Sequence changes in an antibody Fv modelled against a Bacillaceae WYL domain-containing protein

Target sequence: MDRLLLRSCIDKKTIEIIYMSNKGLMTKRTISVKQVNEHTVYGYCHLRKGIRSFKKENILAVMPKRSKVEEGLI

Starting Fv sequence: VH: EVQLVESGGGLVQPGGSLRLSCAASGFTSDLYRMHWVRQAPGKGLEWVASILTFVSRPYYADSVKGRFTISADTSKNTAYLQMNSLRAEDTAVYYCAREPFFVEEETVQGQIYWGQGTLVTVSS VL: DIQMTQSPSSLSASVGDRVTITCRASQSIVEAVAWYQQKPGKAPKLLIYSADTLASGVPSRFSGSRSGTDFTLTISSLQPEDFATYYCQQQYFKTGTFGQGTKVEIK

Structure prediction before any mutation:
């Protein structure tokens, strides 16, 4: 997990995360990582167009950004 | 119409192995979390394992770590639970459940779907 | 693993009664609690998610609430079809721990 987060930060690449929200909902977020701390990741959220904080313990998966074709959505 | 069907339950001796299957139909997304939840006779629900299917990321209850393996084959819309080194306390009805994810936090209602369950009996 | 302590373990009630069931989480799970109903021989059915959000098709007599790490399921006026066992579940962490269950029986 941290390797992909740090690579996003260093390489300035957009990634996708699966994040467990405070409401217990599994959500997919598209972010560009700006900073990785011990317990927290700060990233630009492309949907919300702003910097958001993410608790590492709530990040269920980190993956390269998938196109809609790769997800089977188009 | 969405449906989950478990199979592969049966009678097995202590120390034995069994593989459960959970076949899904009617779902449109390949991004989901599958769970196995068990219920011993006359007892409550116990979460056993889950998997994020796209990245094949598993999680296990402490009671089954090292003995059980959850996996998924998204091309067959099927999740599996490989159960090794079975013990009497593993006797239960095993349910599979499928949890969707949201693309936007507030636009899709969360609906977990459950199968009917399959009985696993571990006895001498 | 996080503990979910559910109470009571059972209760007897009459049709029309107001019923409350509580769960306490051993640490903060914010709002990440689901409530399920289960009848004998059937799979659980989701009633409430995100602590207080009613699942699709669930009657409005069911409601959920949160106070810190204490969570409550309320049935405002018990109906004959509500006699069942109820479970809470935490969904905040990577595990999905259940409470011990509450059996609601007819008086």
């Amino acid at each position: 997990m941290d390797r992909l987060l740090l690579r996003s930060c260093i390489d300035k690449k957009t990634i996708e995360i699966i994040y467990m929200s405070n409401k217990g909902l599994m959500t997919k977020r598209t972010i560009s990582v700006k900073q990785v701390n011990e317990h927290t990741v700060y990233g630009y959220c492309h949907l919300r167009k702003g910097i958001r904080s993410f608790k590492k313990e709530n990040i269920l998966a980190v993956m390269p950004k998938r196109s809609k074709v790769e997800e089977g959505l188009i | 119409e969405v449906q989950l069907v478990e199979s592969g339950g049966g009678l097995v001796q202590p120390g034995g192995s069994l593989r459960l299957s959970c076949a899904a139909s009617g779902f449109t997304s390949d991004l989901y979390r599958m769970h196995w939840v068990r219920q011993a006779p006359g007892k409550g629900l116990e979460w056993v394992a889950s998997i994020l299917t796209f990245v094949s990321r598993p999680y296990y209850a402490d009671s089954v770590k090292g003995r059980f393996t959850i996996s998924a084959d998204t091309s067959k819309n099927t999740a599996y639970l490989q159960m090794n080194s079975l013990r009497a306390e593993d006797t239960a009805v095993y349910y599979c459940a499928r949890e969707p994810f949201f693309v936007e936090e507030e636009t899709v209602q969360g609906q977990i779907y459950w199968g009917q369950g399959t009985l696993v009996t571990v006895s001498s | 693993d996080i503990q979910m302590t559910q109470s009571p373990s059972s209760l007897s009630a009459s049709v029309g009664d107001r019923v409350t069931i509580t769960c306490r989480a051993s640490q903060s799970i914010v709002e990440a609690v689901a409530w399920y109903q289960q009848k004998p021989g059937k799979a659980p059915k989701l009633l409430i998610y995100s602590a207080d959000t009613l699942a699709s098709g669930v009657p409005s007599r069911f409601s959920g609430s949160r106070s810190g790490t204490d969570f409550t399921l309320t049935i405002s006026s018990l109906q004959p079809e509500d006699f069942a066992t109820y479970y809470c579940q935490q969904q905040y962490f990577k595990t999905g721990t259940f409470g011990q269950g509450t059996k609601v029986e007819i008086k």

The site on this WYL domain-containing protein centres on a strand running from target Gly24 to Arg29 and the preceding loop, Asn22 and Lys23. Target Ile18, Met20, Leu60, Ala61 and Met63 offer further nonpolar surface. Binder residues are labelled heavy or light, and numbering runs sequentially along each chain rather than following an antibody scheme. All complexes are modelled, and all binding outcomes are predicted from them rather than measured. Each mutant is made from and compared with the reference, the best design so far, initially the starting Fv.

Mutant 1. Light Glu31 in CDR-L1, which forms a salt bridge with target Lys23 and a backbone hydrogen bond with Asn22, changes to Met. Here the change keeps predicted binding steady, and the reference stands. The methionine rests against Lys23 without either bond, suggesting that these bonds are dispensable or offset by new packing.

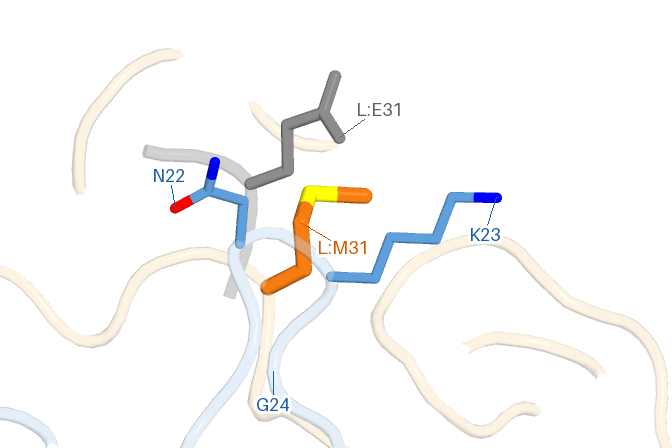
Light Glu31 to Met, with the old side chain gray, the new one orange and target Asn22, Lys23 and Gly24 blue. Dashes in these pictures mark polar contacts in a single prediction; the text follows the consensus of the predictions, so the two can differ.

Mutant 2. The changes are heavy Asp30 to Gln, heavy Phe102 to Val and light Ala32 to Gln. Asp30 grazes target Glu71, and Ala32 grazes target Asn22 through Gly24. Phe102, in CDR-H3, lies against target Leu25 and pairs its backbone with Met26 and Lys28. Under these changes, interaction is predicted to be disfavoured, and none is kept. No reliable pose emerges to show why.

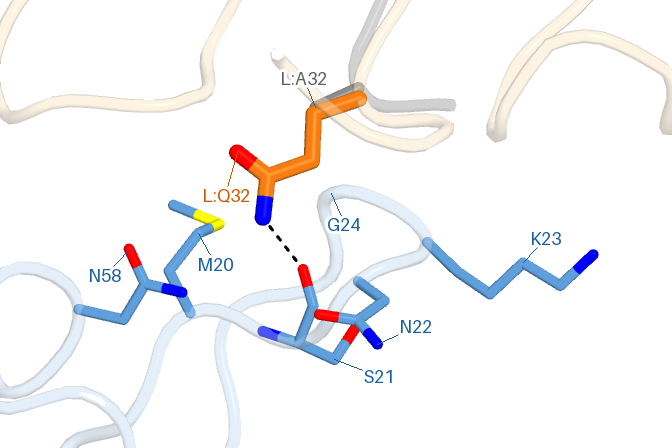
Light Ala32 to Gln beside target Asn22, Lys23 and Gly24.

Mutant 3. Heavy Leu52 changes to Lys, heavy Glu99 to His and heavy Glu104 to Val. Leu52 contacts target Leu60, Glu99 brushes target Gly24 and Met26, and Glu104 meets target Leu47. For this mutant, computed binding strength shrinks, so the reference stays. The pose is uncertain, but placing a charge against nonpolar Leu60 is one plausible cost.

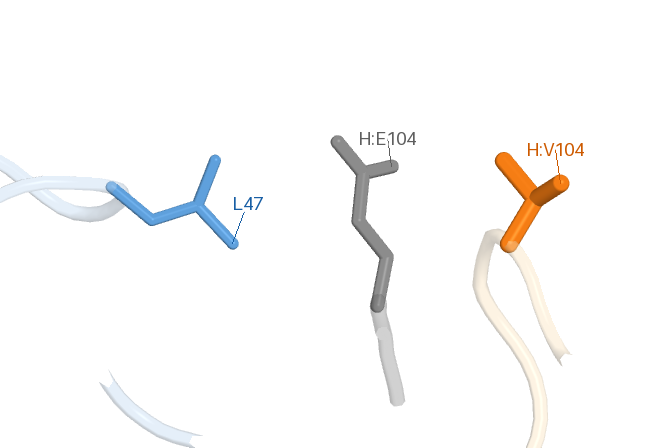
Heavy Glu104 to Val, laid onto the reference pose near target Leu47.

Mutant 4. The changes are heavy Val103 to Pro, light Tyr92 to Gly and light Thr95 to Ser. Val103 skims target Lys28 and Leu47, Tyr92 in CDR-L3 packs and hydrogen bonds with target Asn58, and Thr95 has no consistent contact. Introducing them leaves predicted affinity about unchanged, and they are not adopted. The tyrosine may be expendable, although the new contacts cannot be assigned.

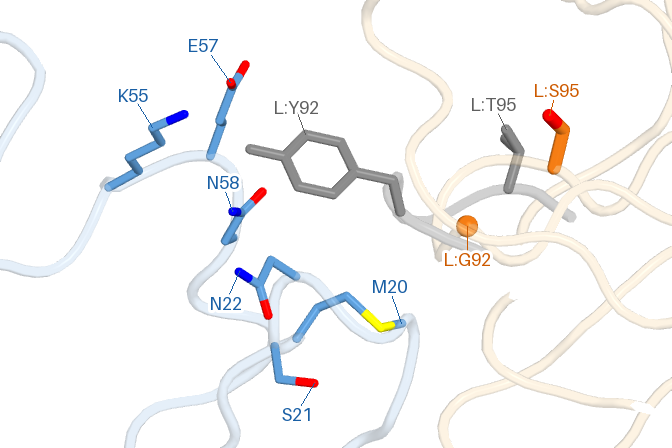
Light Tyr92 to Gly and Thr95 to Ser, with target Met20, Lys55 and Asn58.

Mutant 5. Heavy Leu31 changes to Asp, heavy Pro100 to Met and light Ser50 to Trp. The first two lightly touch target Lys28 and Met26, respectively, while Ser50 in CDR-L2 hydrogen bonds to the backbone of target Lys23. Modelling indicates impaired binding, and the reference is retained. Tryptophan may be too bulky for the serine's place, but no dependable structure confirms this.

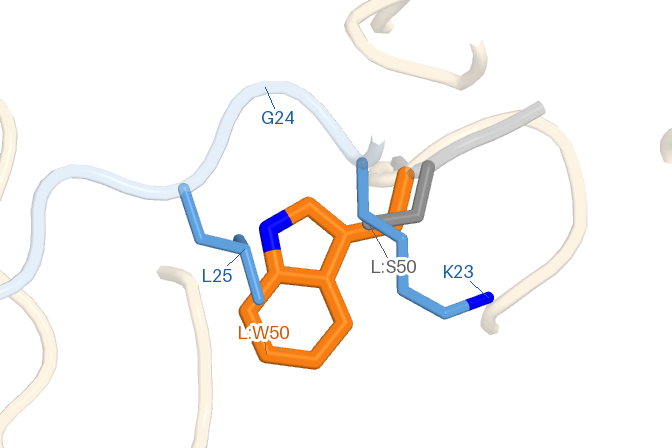
Light Ser50 to Trp, laid onto the reference pose beside target Lys23, Gly24 and Leu25.

Mutant 6. The changes are heavy Phe54 to Gln, heavy Pro100 to Ile and light Ala32 to Tyr. Phe54 in CDR-H2 lies against target Met63 and Arg66, while Pro100 grazes target Met26 and Ala32 the target's Asn22 loop. Predicted affinity probably sinks below that of the reference, which stays. With the pose unresolved, lost nonpolar packing and crowding at the loop are both possible causes.

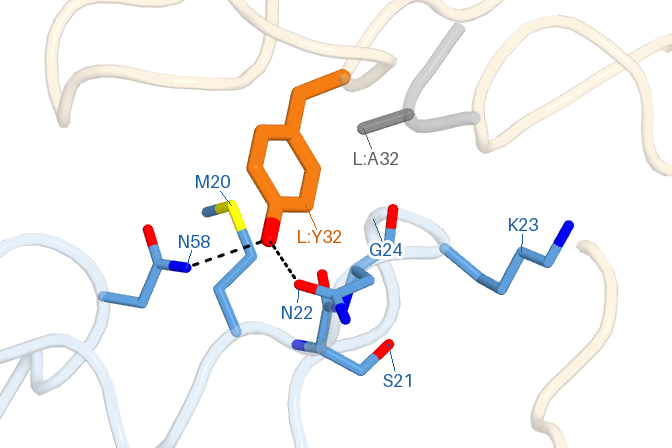
Light Ala32 to Tyr near target Met20 through Gly24 and Asn58.

Mutant 7. Heavy Phe101, which rests on target Met26, changes to Trp, and light Ala32, at the target's Asn22 loop, changes to Leu. Here the pair lowers predicted binding and is discarded. The model gives no firm placement. Both side chains grow, so either may exceed the available room.

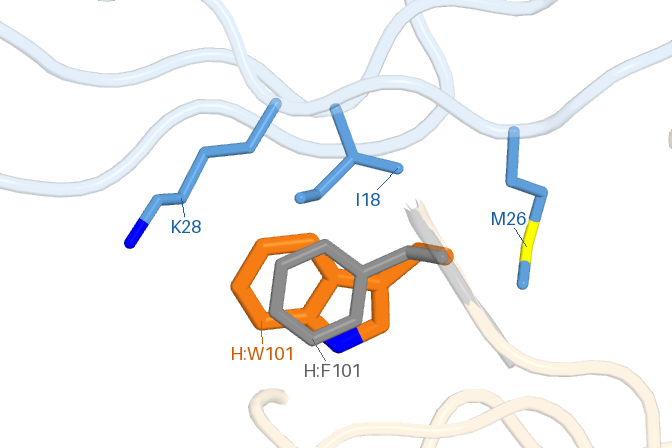
Heavy Phe101 to Trp with target Ile18, Met26 and Lys28.

Mutant 8. Light Ala32, next to the target's Asn22 loop, changes to Gln, and light Lys94, which leans on target Leu60, changes to Tyr. Under these changes, interaction is expected to be disfavoured, and the reference holds. New contacts are uncertain. Every enlargement of Ala32 accompanies a decline, which suggests a tight space, although none is tested alone.

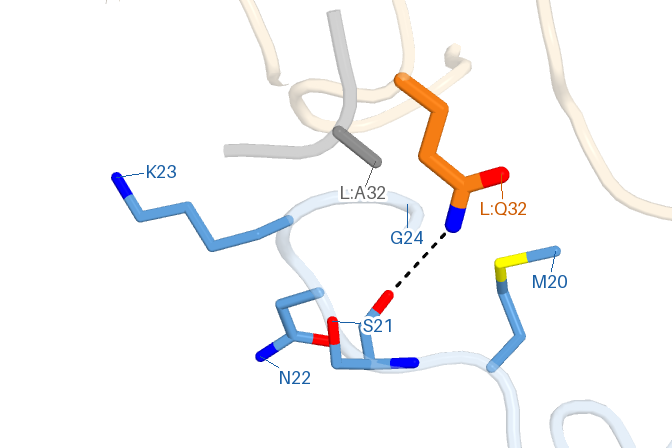
Light Ala32 to Gln with target Met20 through Gly24.

Mutant 9. The changes are heavy Arg33 to Trp, heavy Phe102 to Ser and light Tyr92 to Ser. The original side chains lie against target Met26, Leu25 and Asn58, respectively. For this mutant, predicted binding strength shrinks, and it is set aside. The complex is poorly defined, so the removal of two aromatic rings cannot be separated from the loss of the arginine.

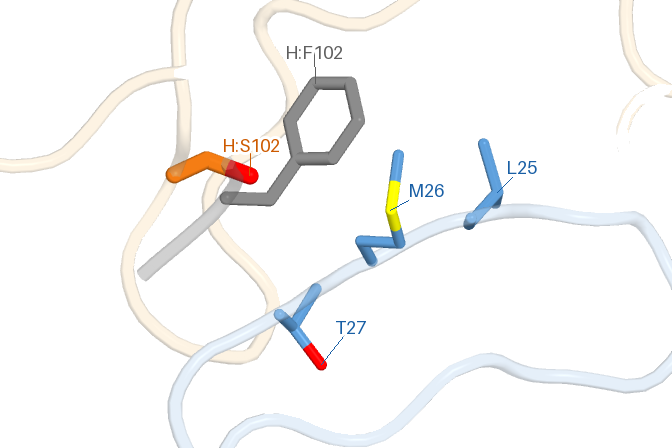
Heavy Phe102 to Ser beside target Leu25, Met26 and Thr27.

Mutant 10. Heavy Phe102, on target Leu25, changes to Leu, and light Tyr92, bonded to target Asn58, changes to Gly. Introducing both leaves computed affinity roughly unchanged, and the reference remains. No trustworthy pose is available, but leucine could preserve nonpolar contact, and backbone pairing needs no ring.

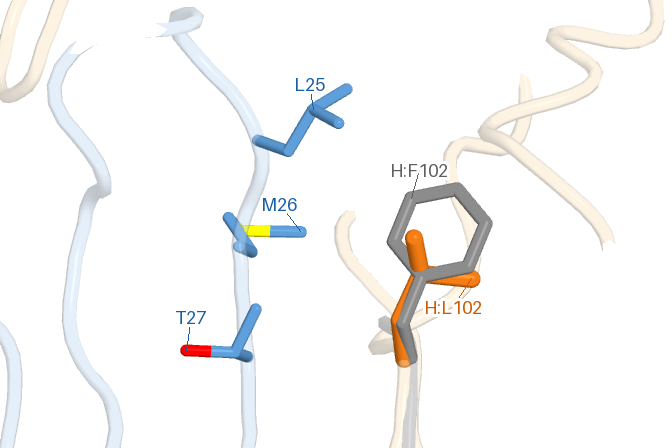
Heavy Phe102 to Leu beside target Leu25, Met26 and Thr27.

Mutant 11. Heavy Phe102, paired with the target strand, changes to Tyr, and heavy Val103, which skims target Lys28 and Leu47, changes to Trp. Modelling indicates essentially unaltered binding, so the mutant is not adopted. The tyrosine keeps the contact with target Leu25 and the backbone bonds to Met26 and Lys28, while the tryptophan settles against Lys28. The preserved pairing may explain this tolerance.

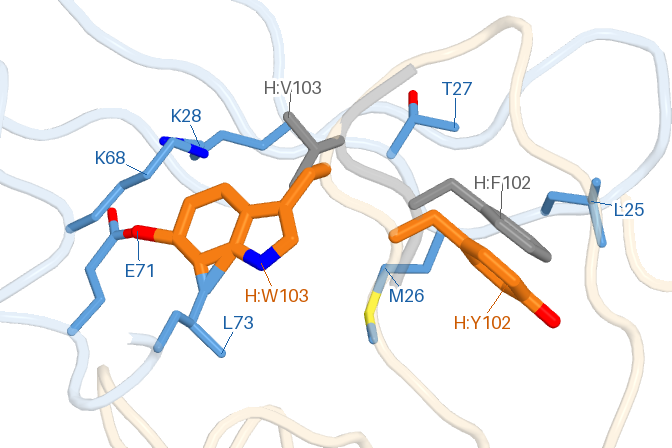
Heavy Phe102 to Tyr and Val103 to Trp, with target Leu25 through Lys28.

Mutant 12. Heavy Phe101, on target Met26, changes to Ile, and heavy Phe102, on target Leu25, changes to Tyr. Predicted affinity probably rises above that of the reference, and this mutant replaces it. Ile101 reaches target Ile18 and Thr27 as well as Met26. Tyr102 keeps the backbone pairing, and heavy Val108 takes over the Leu25 contact. Branched, strand-favouring isoleucine may fit this surface better than a ring, although neither change is isolated.

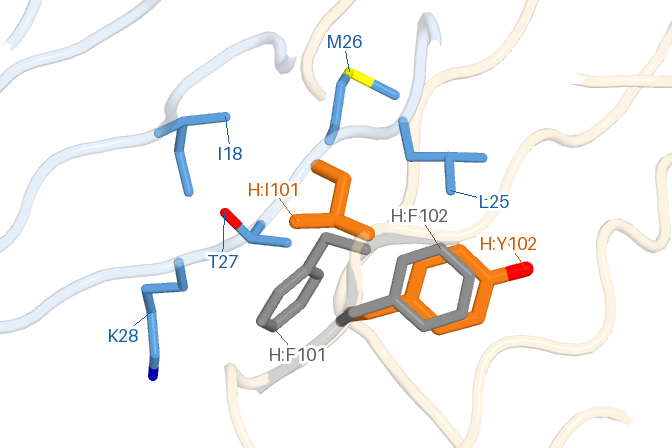
Heavy Phe101 to Ile and Phe102 to Tyr, with target Ile18 and Leu25 through Lys28.

Mutant 13. The changes are heavy Arg33 to Tyr, light Ser50 to Val and light Tyr92 to Ile. Arg33 lies against target Met26, Ser50 bonds to the backbone of target Lys23, and Tyr92 now hydrogen bonds to target Lys55 and Asn58. Here the changes sharply lower predicted binding and are dropped. The pose is unreliable, but neither valine nor isoleucine can supply a side-chain hydrogen bond. Since mutants 4 and 10 tolerate losing Tyr92, suspicion falls more on the other two positions.

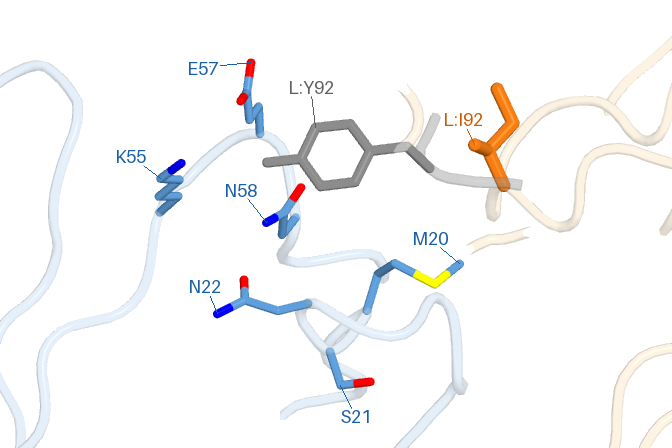
Light Tyr92 to Ile near target Asn22, Lys55 and Asn58.

Mutant 14. Light Val30, against target Asn22, changes to Ile, and light Lys94, against target Leu60, changes to Pro. Under these changes, interaction is predicted to be largely unaffected, and the reference stays. Ile30 still meets Asn22, whereas Pro94 makes no stable contact. Backbone bonds to Asn22 disappear while heavy Asp30 gains a salt bridge to target Arg66, so gains and losses may cancel.

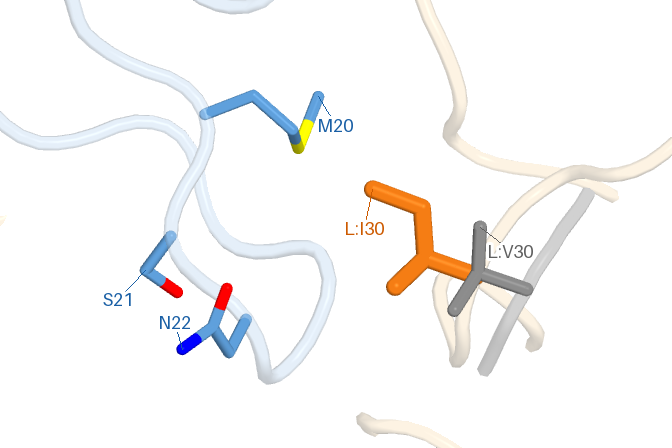
Light Val30 to Ile near target Met20, Ser21 and Asn22, with the reference laid onto the new pose.

Mutant 15. Heavy Leu31 changes to Glu, heavy Val55 to Met and heavy Glu104 to Trp. Leu31 contacts target Lys28, Val55 contacts target Met63, and Glu104 touches target Leu47 and forms a salt bridge with Arg29. For this mutant, modelled binding strength persists, and the reference is kept. Glu31 forms a salt bridge with Lys28, Met55 adds target Ala61, and Trp104 retains only Leu47. One salt bridge appears to be traded for another.

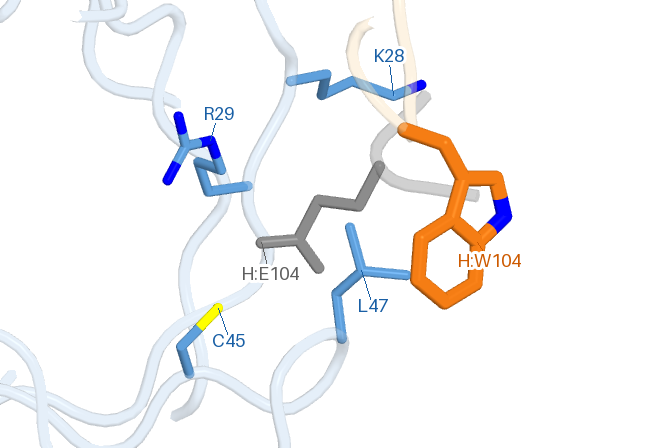
Heavy Glu104 to Trp with target Lys28, Arg29, Cys45 and Leu47.

Mutant 16. Light Glu31, which holds a salt bridge to target Lys23 and a backbone bond to Asn22, changes to Lys. Introducing this change increases predicted affinity, making the mutant the new reference. Lys31 lies against Lys23 with neither bond. Elsewhere, heavy Asp30 pairs with target Arg66, heavy Tyr102 regains target Leu25 and light Ala32 meets target Gly24, while some other contacts lapse. The local contacts do not explain the gain. Because methionine here makes little difference in mutant 1, removing the acid alone seems insufficient.

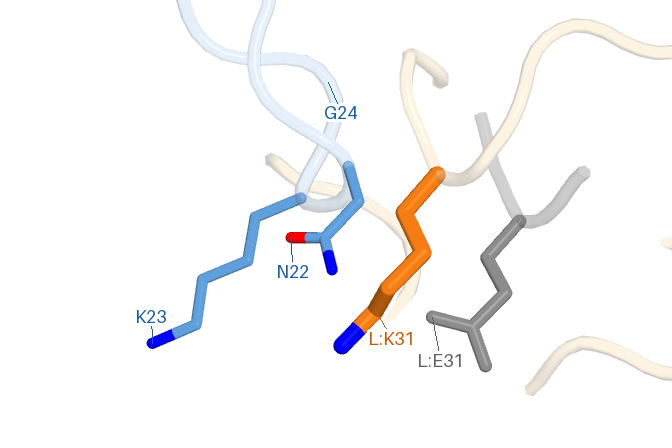
Light Glu31 to Lys beside target Asn22, Lys23 and Gly24.

Mutant 17. The changes are heavy Phe54 to Ile, heavy Glu104 to Asn and light Phe93 to Pro. Phe54 rests on target Met63 and Arg66, Glu104 now forms salt bridges with target Arg48 and Arg52, and Phe93 covers target Glu57 through Leu60. Modelling indicates improved binding, and all three are carried forward. Ile54 keeps Met63, Asn104 only grazes target Leu47, and Pro93 meets target Met20. Heavy Glu105 gains contact with target Thr27 and a salt bridge to Arg29, perhaps compensating for the lost acid. No single change can be credited.

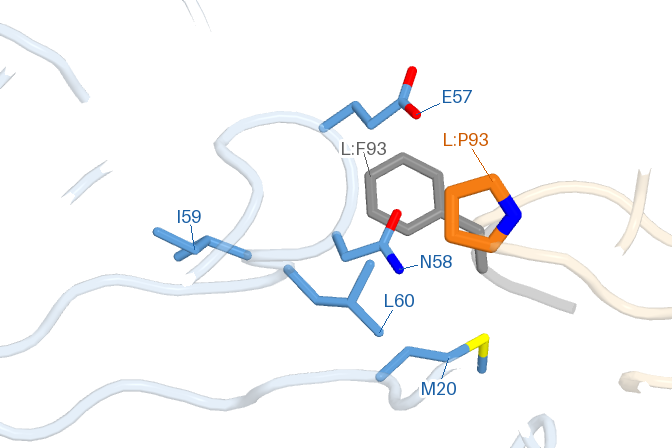
Light Phe93 to Pro with target Met20 and Glu57 through Leu60.

The best design is mutant 17, which carries heavy Ile54, Ile101, Tyr102 and Asn104 with light Lys31 and Pro93. Its predicted binding is far better than that of the starting Fv, and its interface is modelled with moderate confidence.

Final Fv sequence: VH: EVQLVESGGGLVQPGGSLRLSCAASGFTSDLYRMHWVRQAPGKGLEWVASILTIVSRPYYADSVKGRFTISADTSKNTAYLQMNSLRAEDTAVYYCAREPIYVNEETVQGQIYWGQGTLVTVSS VL: DIQMTQSPSSLSASVGDRVTITCRASQSIVKAVAWYQQKPGKAPKLLIYSADTLASGVPSRFSGSRSGTDFTLTISSLQPEDFATYYCQQQYPKTGTFGQGTKVEIK

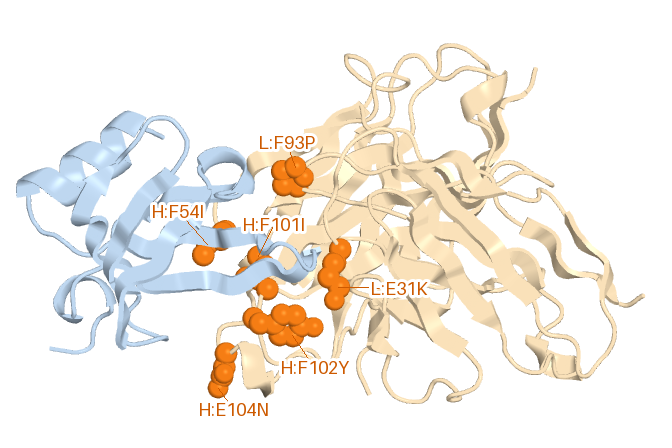
The final complex, with the target pale blue, the binder pale orange and side chains that differ from the start as orange spheres.

The predictions favour a binder whose CDR-H3 pairs with the backbone of target Met26 and Lys28 through heavy position 102. Phe, Tyr and Leu appear acceptable there, whereas Val and Ser occur only in poorer mutants. Medium-sized nonpolar side chains suit the surrounding surface, with heavy Ile101 on target Ile18 and Met26, heavy Leu52 on target Leu60, and heavy Ile54 and Val55 on target Met63. Heavy Glu105 supplies an acid for target Arg29 and Arg48. On the light chain, Lys is favoured at position 31, whose backbone bonds to target Asn22 again in the final model, while Tyr92 and Pro93 cover target Met20.

The predictions argue against enlarging light Ala32, replacing light Ser50, heavy Arg33 or heavy Pro100, charging heavy position 52, or placing Trp at heavy position 101. Each of these cautions rests on mutants with several changes and is therefore tentative.